User: The target is the sulfur carrier protein ThiS from Thermodesulfobacteriota: MIVILNGGEVELAGAATLLSLLEGRGISPEVVVAELNGHIVPGSDFGTTALNDGDHLEVLRFVGGG

The starting antibody Fv, numbered sequentially along each chain: VH: QVQLQESGPGLVKPSETLSLTCTVSGGSEKHRIKIDGWIRQPPGKGLEWIGSILSARSTSYNPSLKSRVTISVDTSKNQFSLKMNSMTAADTAVYYCARFSLLSVRESDFSFRLYVKYWGQGTLVTVSS VL: QSALTQPPSVSGAPGQRVAISCTGSSANIGADNAVHWYQQLPRTAPKLLIYGNDKRPSGVPDRFSGSQSGTSASLVITGLQPEDEADYFCQSFEDGAGSLVFGTGTKVTVL

Model: All structures and outcomes here are computed predictions, untested by experiment.

User: VH gets threonine in place of Ser52, which grazes target Phe62, and valine in place of Phe110, which lies against target Leu5, Ile27 and Val59. Is this mutant predicted to bind less well than the starting template?

Model: Yes, far less well. No reliable binding position emerges. Valine may be too short for that hydrophobic patch, though either mutation could be responsible.

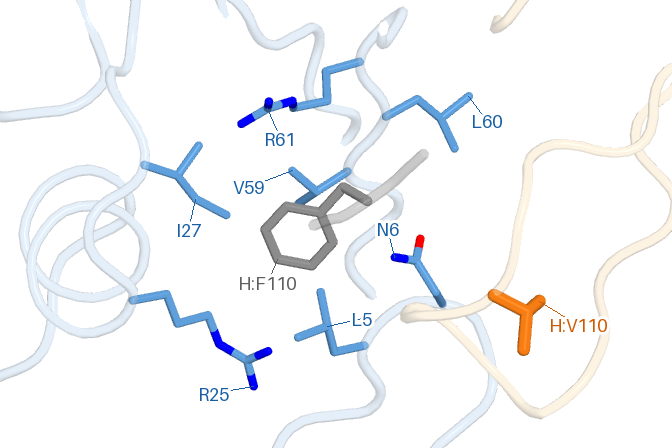
Valine (orange) in place of VH Phe110 (gray), overlaid on the earlier pose near target Leu5, Ile27 and Val59 (blue). The close-ups each come from a single predicted structure, whose polar contacts are dashed; some don't hold up in repeat predictions, and the text doesn't count them.

User: VH Ser108 grazes target Ile27, while VH Lys117 has no steady contact. Do glutamate in place of Ser108 and aspartate in place of Lys117 make a weaker predicted binder?

Model: No, a stronger one, which becomes the template. The glutamate only brushes target Arg25 and Ile27 and the aspartate has no steady partner, so contacts don't explain the gain.

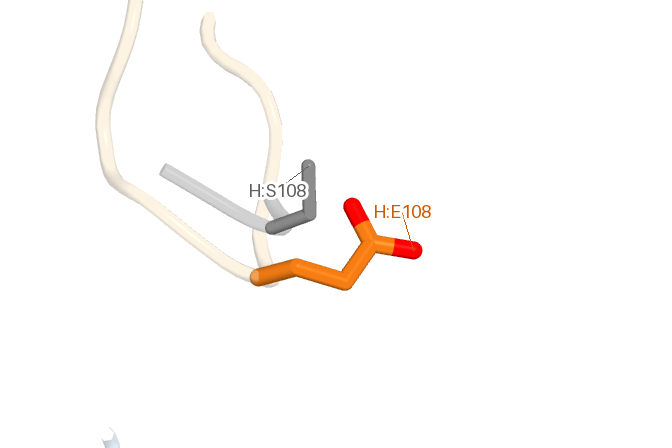
Glutamate in place of VH Ser108, with no target residue close enough to draw.

User: VH gets serine in place of Val105, which touches target Asn6 and Leu60, and tyrosine in place of Phe112, which covers target Leu60 through Phe62. Is predicted binding worse?

Model: Yes, far worse, with no dependable pose. Both mutations add polarity, which may suit target Leu60 poorly.

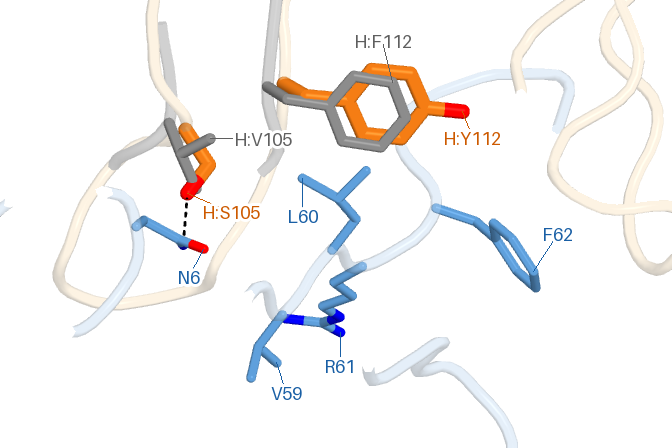
Tyrosine in place of VH Phe112 and serine in place of VH Val105, near target Asn6 and Leu60.

User: VH gets glycine in place of His31, glutamate in place of Asp109 and arginine in place of Ser111. The originals contact target His39 and Ile40, Arg61, and Val63, respectively. Is it expected to bind less well?

Model: Yes, much less well. Its placement is uncertain, leaving the cause unclear.

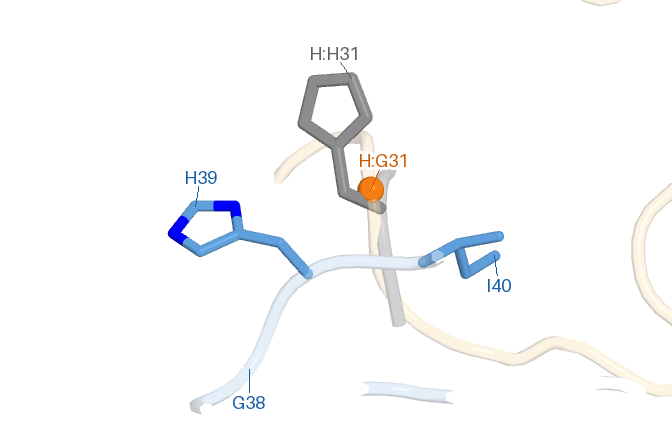
Glycine in place of VH His31, near target His39 and Ile40.

User: VH gets phenylalanine in place of Ser58, asparagine in place of Ser60 and tyrosine in place of Leu102. Both serines touch target Phe62, the first only faintly, and the leucine meets target Leu60. Is modelled binding weaker?

Model: No, stronger, and this becomes the template. The phenylalanine covers target Val31, Val33 and Phe62, the asparagine hydrogen-bonds to target Gly65's backbone, and the tyrosine keeps Leu60 while bonding to target Glu58. Together these plausibly outweigh VH Arg32's lost salt bridge to target Glu35.

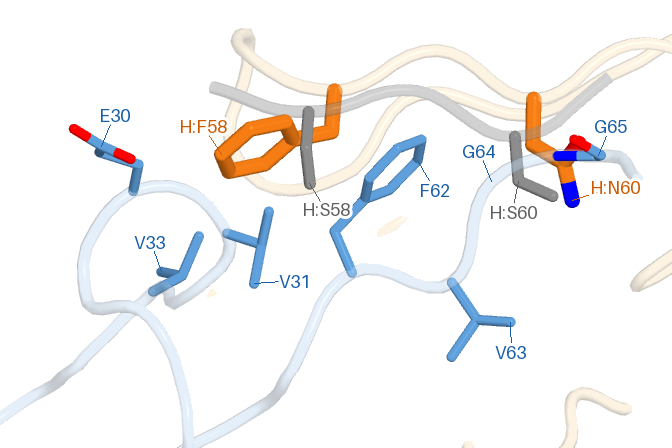
Phenylalanine in place of VH Ser58 and asparagine in place of VH Ser60, near target Val31, Phe62 and Gly65.

User: VH gets proline in place of Asn60, target Gly65's partner, and tryptophan in place of Asp109, which salt-bridges target Arg61. Is predicted binding worse?

Model: Yes, far worse, without a credible pose. Losing both polar side chains may hurt, or proline may distort its loop.

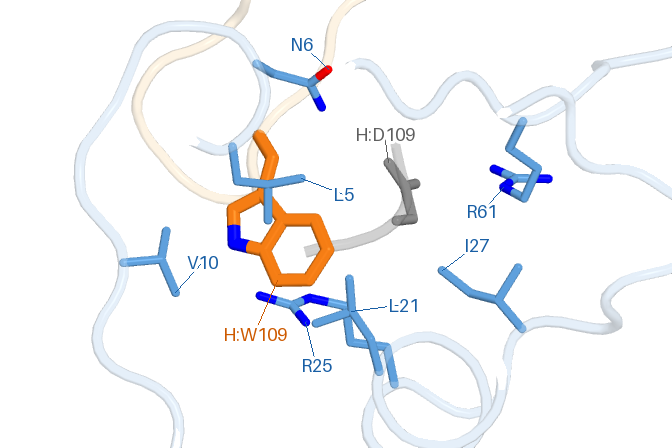
Tryptophan in place of VH Asp109, overlaid on the earlier pose near target Arg25 and Arg61.

User: VH gets threonine in place of Asn60, arginine in place of Val105 and tyrosine in place of Asp109. The originals contact target Gly65, Asn6 and Leu60, and Arg61, respectively. Is it expected to bind less well?

Model: Yes, less well. The threonine meets target Gly64 and Gly66, the arginine finds no steady partner, and the tyrosine reaches target Leu5, Asn6 and Val10. This probably fails to repay the lost salt bridge and packing.

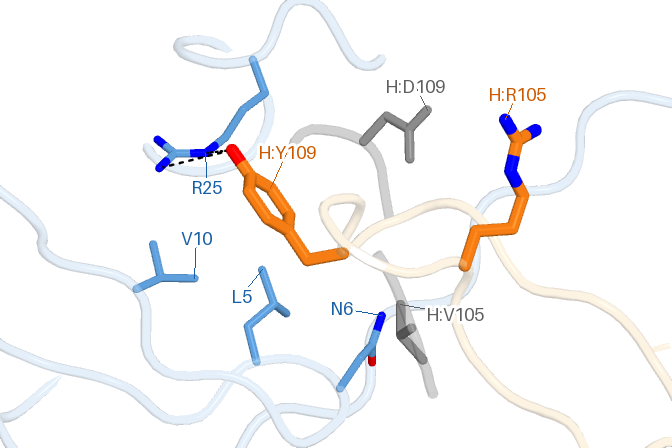
Tyrosine in place of VH Asp109 and arginine in place of VH Val105, old binder overlaid, near target Leu5 and Val10.

User: VH gets tryptophan in place of Glu108, which brushes target Arg25, glutamine in place of Asp109, target Arg61's partner, and arginine in place of Phe110, which covers target Leu5, Ile27 and Val59. Is modelled binding weaker?

Model: Yes, much weaker. The tryptophan takes over that patch, while the glutamine and arginine merely skim target Val63. Losing the salt bridge and backbone bonds to Arg61 likely contributes.

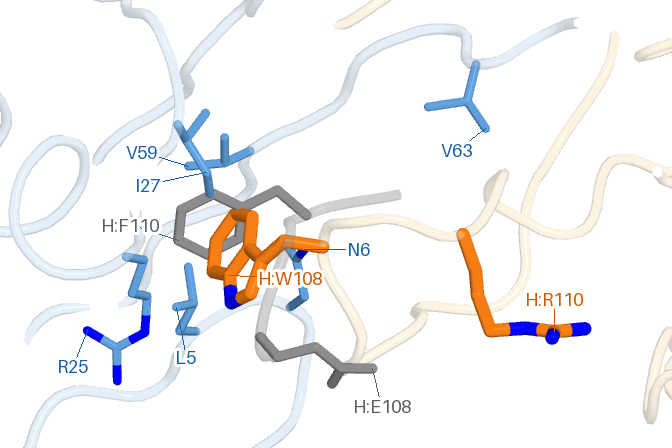
Arginine in place of VH Phe110 and tryptophan in place of VH Glu108, old binder overlaid, near target Ile27 and Val59.

User: Take glycine in place of VH His31, glutamate in place of VH Asp109 and serine in place of VL Ala97. The histidine grazes target Glu35, the aspartate bridges to target Arg61, and the alanine brushes target Gly65. Is predicted binding worse?

Model: No, about equivalent, so the template stays. The glycine gains a backbone bond to target Ile40, the glutamate keeps only the backbone bond to Arg61, and the serine disengages. Gains and losses seem to cancel.

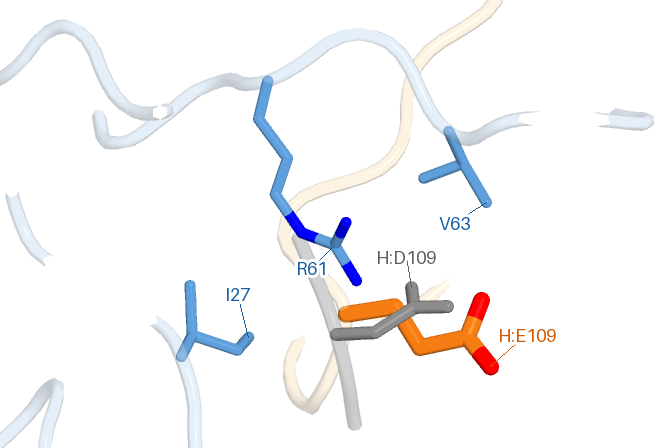
Glutamate in place of VH Asp109, near target Arg61.

User: VH gets glutamine in place of Phe58, threonine in place of Val105 and tryptophan in place of Phe110. The originals rest against target Val33, Leu60 and Ile27, respectively, among others. Is it expected to bind less well?

Model: Yes, far less well. The glutamine hydrogen-bonds to target Val31's backbone and the threonine to target Asn6, but they leave Val33 and Leu60. The tryptophan retains most contacts. Polar bonds may be poor substitutes for hydrophobic packing here.

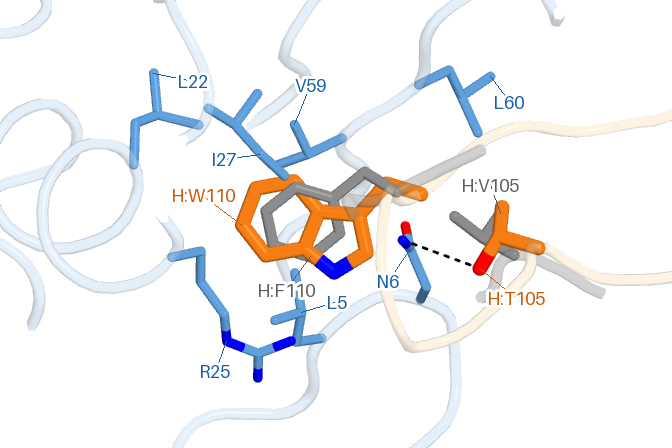
Tryptophan in place of VH Phe110 and threonine in place of VH Val105, near target Asn6, Ile27 and Leu60.

User: VH gets glycine in place of His31, which grazes target Glu35, plus glutamate in place of Arg57 and aspartate in place of Glu107, which hydrogen-bond to target Val32 and Arg25, respectively. Is modelled binding weaker?

Model: No, essentially unchanged, and the template stays. The glycine bonds to target Ile40, perhaps offsetting the lost Val32 bond. The aspartate still holds Arg25 through its own backbone.

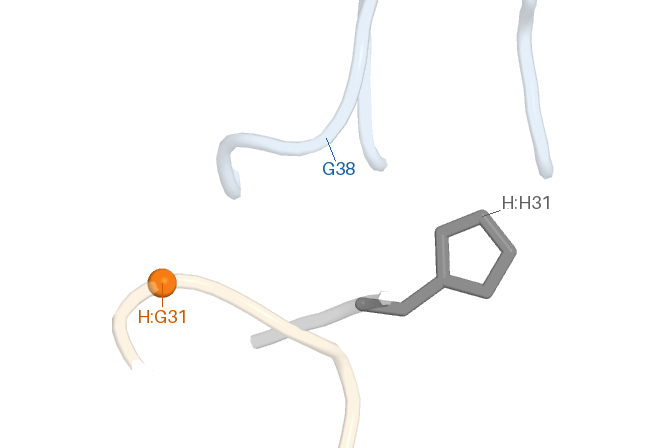
Glycine in place of VH His31, old binder overlaid, near target Gly38.

User: VH gets methionine in place of Ile33, proline in place of Ser111 and methionine in place of Phe112. The isoleucine sits among target Val33, Glu35 and Leu60, the serine grazes target Arg61, and the phenylalanine touches Leu60. Is predicted binding worse?

Model: Yes, far worse. Both methionines keep their contacts, but the proline disengages and the antibody shifts, possibly because its loop is reshaped.

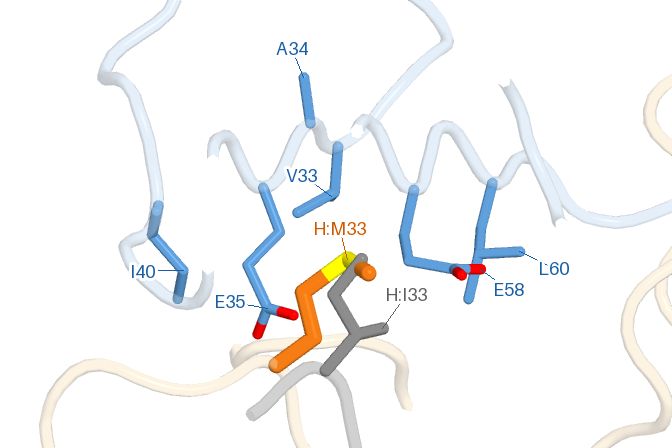
Methionine in place of VH Ile33, near target Val33, Glu35 and Leu60.

User: VH gets isoleucine in place of Arg57, which bonds to target Val32's backbone, and tyrosine in place of Glu108, which brushes target Arg25 and Ile27. Is it expected to bind less well?

Model: No, about as well, so the template stays. The isoleucine skims target Val33 and the tyrosine remains marginal, suggesting tolerant positions.

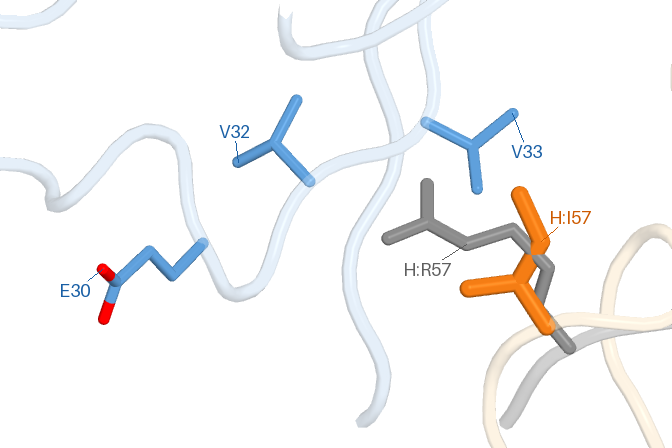
Isoleucine in place of VH Arg57, near target Val32 and Val33.

User: VH gets phenylalanine in place of Ile33, whose backbone bonds to target Glu35, and glutamine in place of Val105, which touches target Asn6 and Leu60. Is modelled binding weaker?

Model: Yes, much weaker, although the glutamine adds hydrogen bonds to target Asn6, Glu58 and Val59. The backbones at VH 32 and 33 both lose their Glu35 bonds, so the ring may crowd this site.

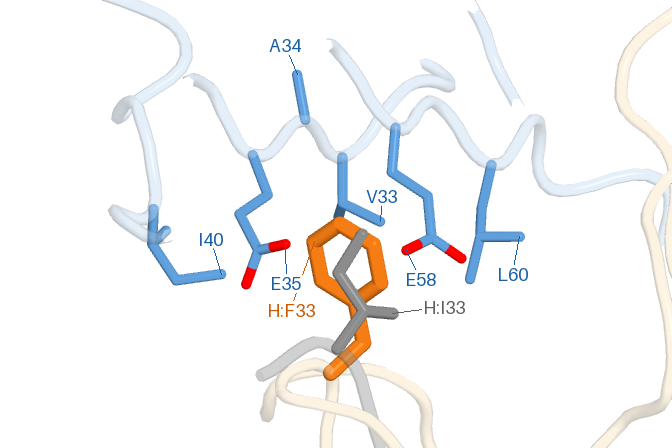
Phenylalanine in place of VH Ile33, near target Glu35 and Ile40.

User: Take methionine in place of VH Ser104, glutamate in place of VH Asp109 and threonine in place of VL Ala97. The serine lacks steady contacts, the aspartate pairs with target Arg61, and the alanine brushes target Gly65. Is predicted binding worse?

Model: No, better, making this the template. The methionine takes over target Asn6 and Leu60 from VH Val105, the glutamate keeps the salt bridge, and the threonine disengages. Methionine's flexible, nonpolar chain may cover Leu60 better, though its effect isn't isolated.

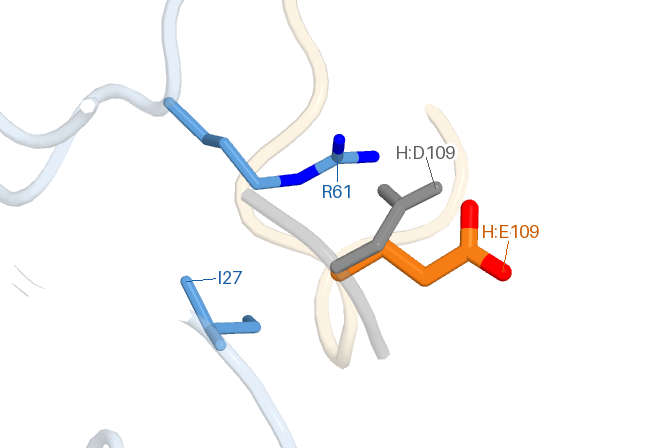
Glutamate in place of VH Asp109, near target Ile27 and Arg61.

User: VH gets valine in place of Ile33, leucine in place of Phe58 and histidine in place of Tyr102. The first two originals share target Val33, and the tyrosine bonds to target Glu58. Is it expected to bind less well?

Model: Yes, far less well. The leucine and histidine preserve their contacts, but the valine loses target Val33, Ile40 and the backbone bond to Glu35. Three smaller side chains probably pack more loosely.

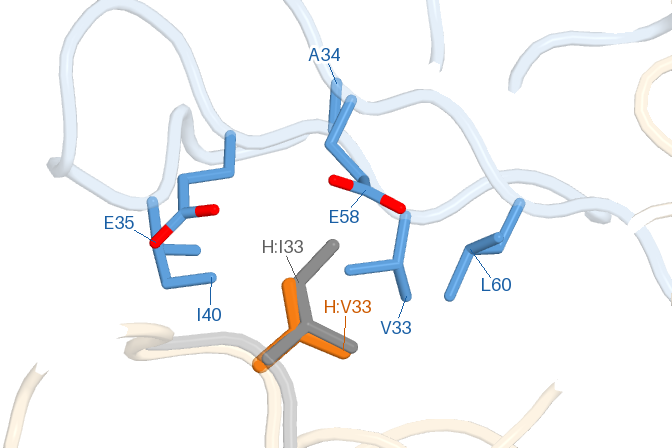
Valine in place of VH Ile33, near target Val33, Glu35 and Ile40.

User: VH gets leucine in place of Phe110, which spans target Leu5, Leu22, Ile27 and Val59, and arginine in place of Ser111, which bonds to target Arg61. Is modelled binding weaker?

Model: No, stronger, and both carry forward. The leucine retains Ile27, Val59 and a backbone bond to Arg61, while the arginine hydrogen-bonds to the backbones of target Val63 and Gly66. Gripping that tail may outweigh the reduced packing and VH Glu109's lost salt bridge.

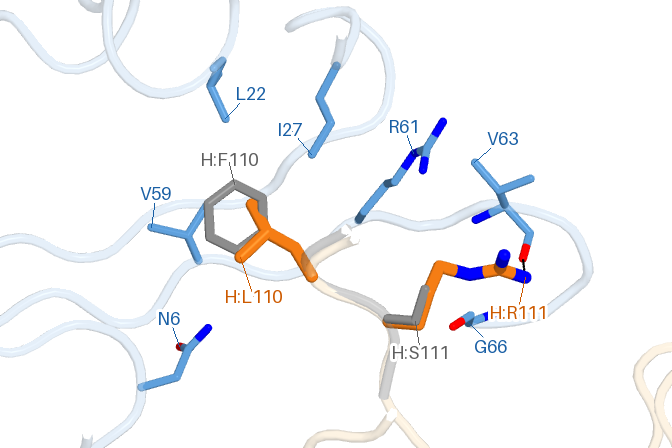
Leucine in place of VH Phe110 and arginine in place of VH Ser111, near target Ile27, Val59 and Gly66.

User: Which design is best overall?

Model: That mutant, predicted to bind far better than the start: VH: QVQLQESGPGLVKPSETLSLTCTVSGGSEKHRIKIDGWIRQPPGKGLEWIGSILSARFTNYNPSLKSRVTISVDTSKNQFSLKMNSMTAADTAVYYCARFSYLMVREEELRFRLYVDYWGQGTLVTVSS VL: QSALTQPPSVSGAPGQRVAISCTGSSANIGADNAVHWYQQLPRTAPKLLIYGNDKRPSGVPDRFSGSQSGTSASLVITGLQPEDEADYFCQSFEDGTGSLVFGTGTKVTVL

It carries VH Phe58, Asn60, Tyr102, Met104, Glu108, Glu109, Leu110, Arg111 and Asp117, plus VL Thr97.

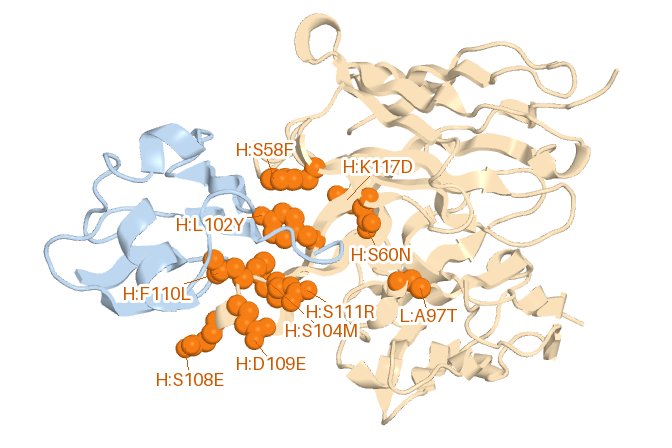
The final complex, with ThiS pale blue, the antibody pale orange and mutated side chains as orange spheres.

User: What does ThiS want from a binder?

Model: The predictions favor hydrophobic cover for its strands: VH Ile33 and Phe58 around target Val33, VH Met104 and Phe112 on target Leu60, and leucine or phenylalanine at VH 110 against target Ile27 and Val59. They also favor hydrogen bonds from VH Tyr102 to target Glu58, from VH Arg111 to the target's tail, and from the antibody's backbone to target Glu35 and Arg61.

They disfavor replacing VH Ile33 or Phe112, polar residues at VH 105, aromatics at VH 109 and proline at VH 60 or 111. These are inferences from grouped mutations, and context matters: VH Arg111 appears in both a much poorer mutant and the best one.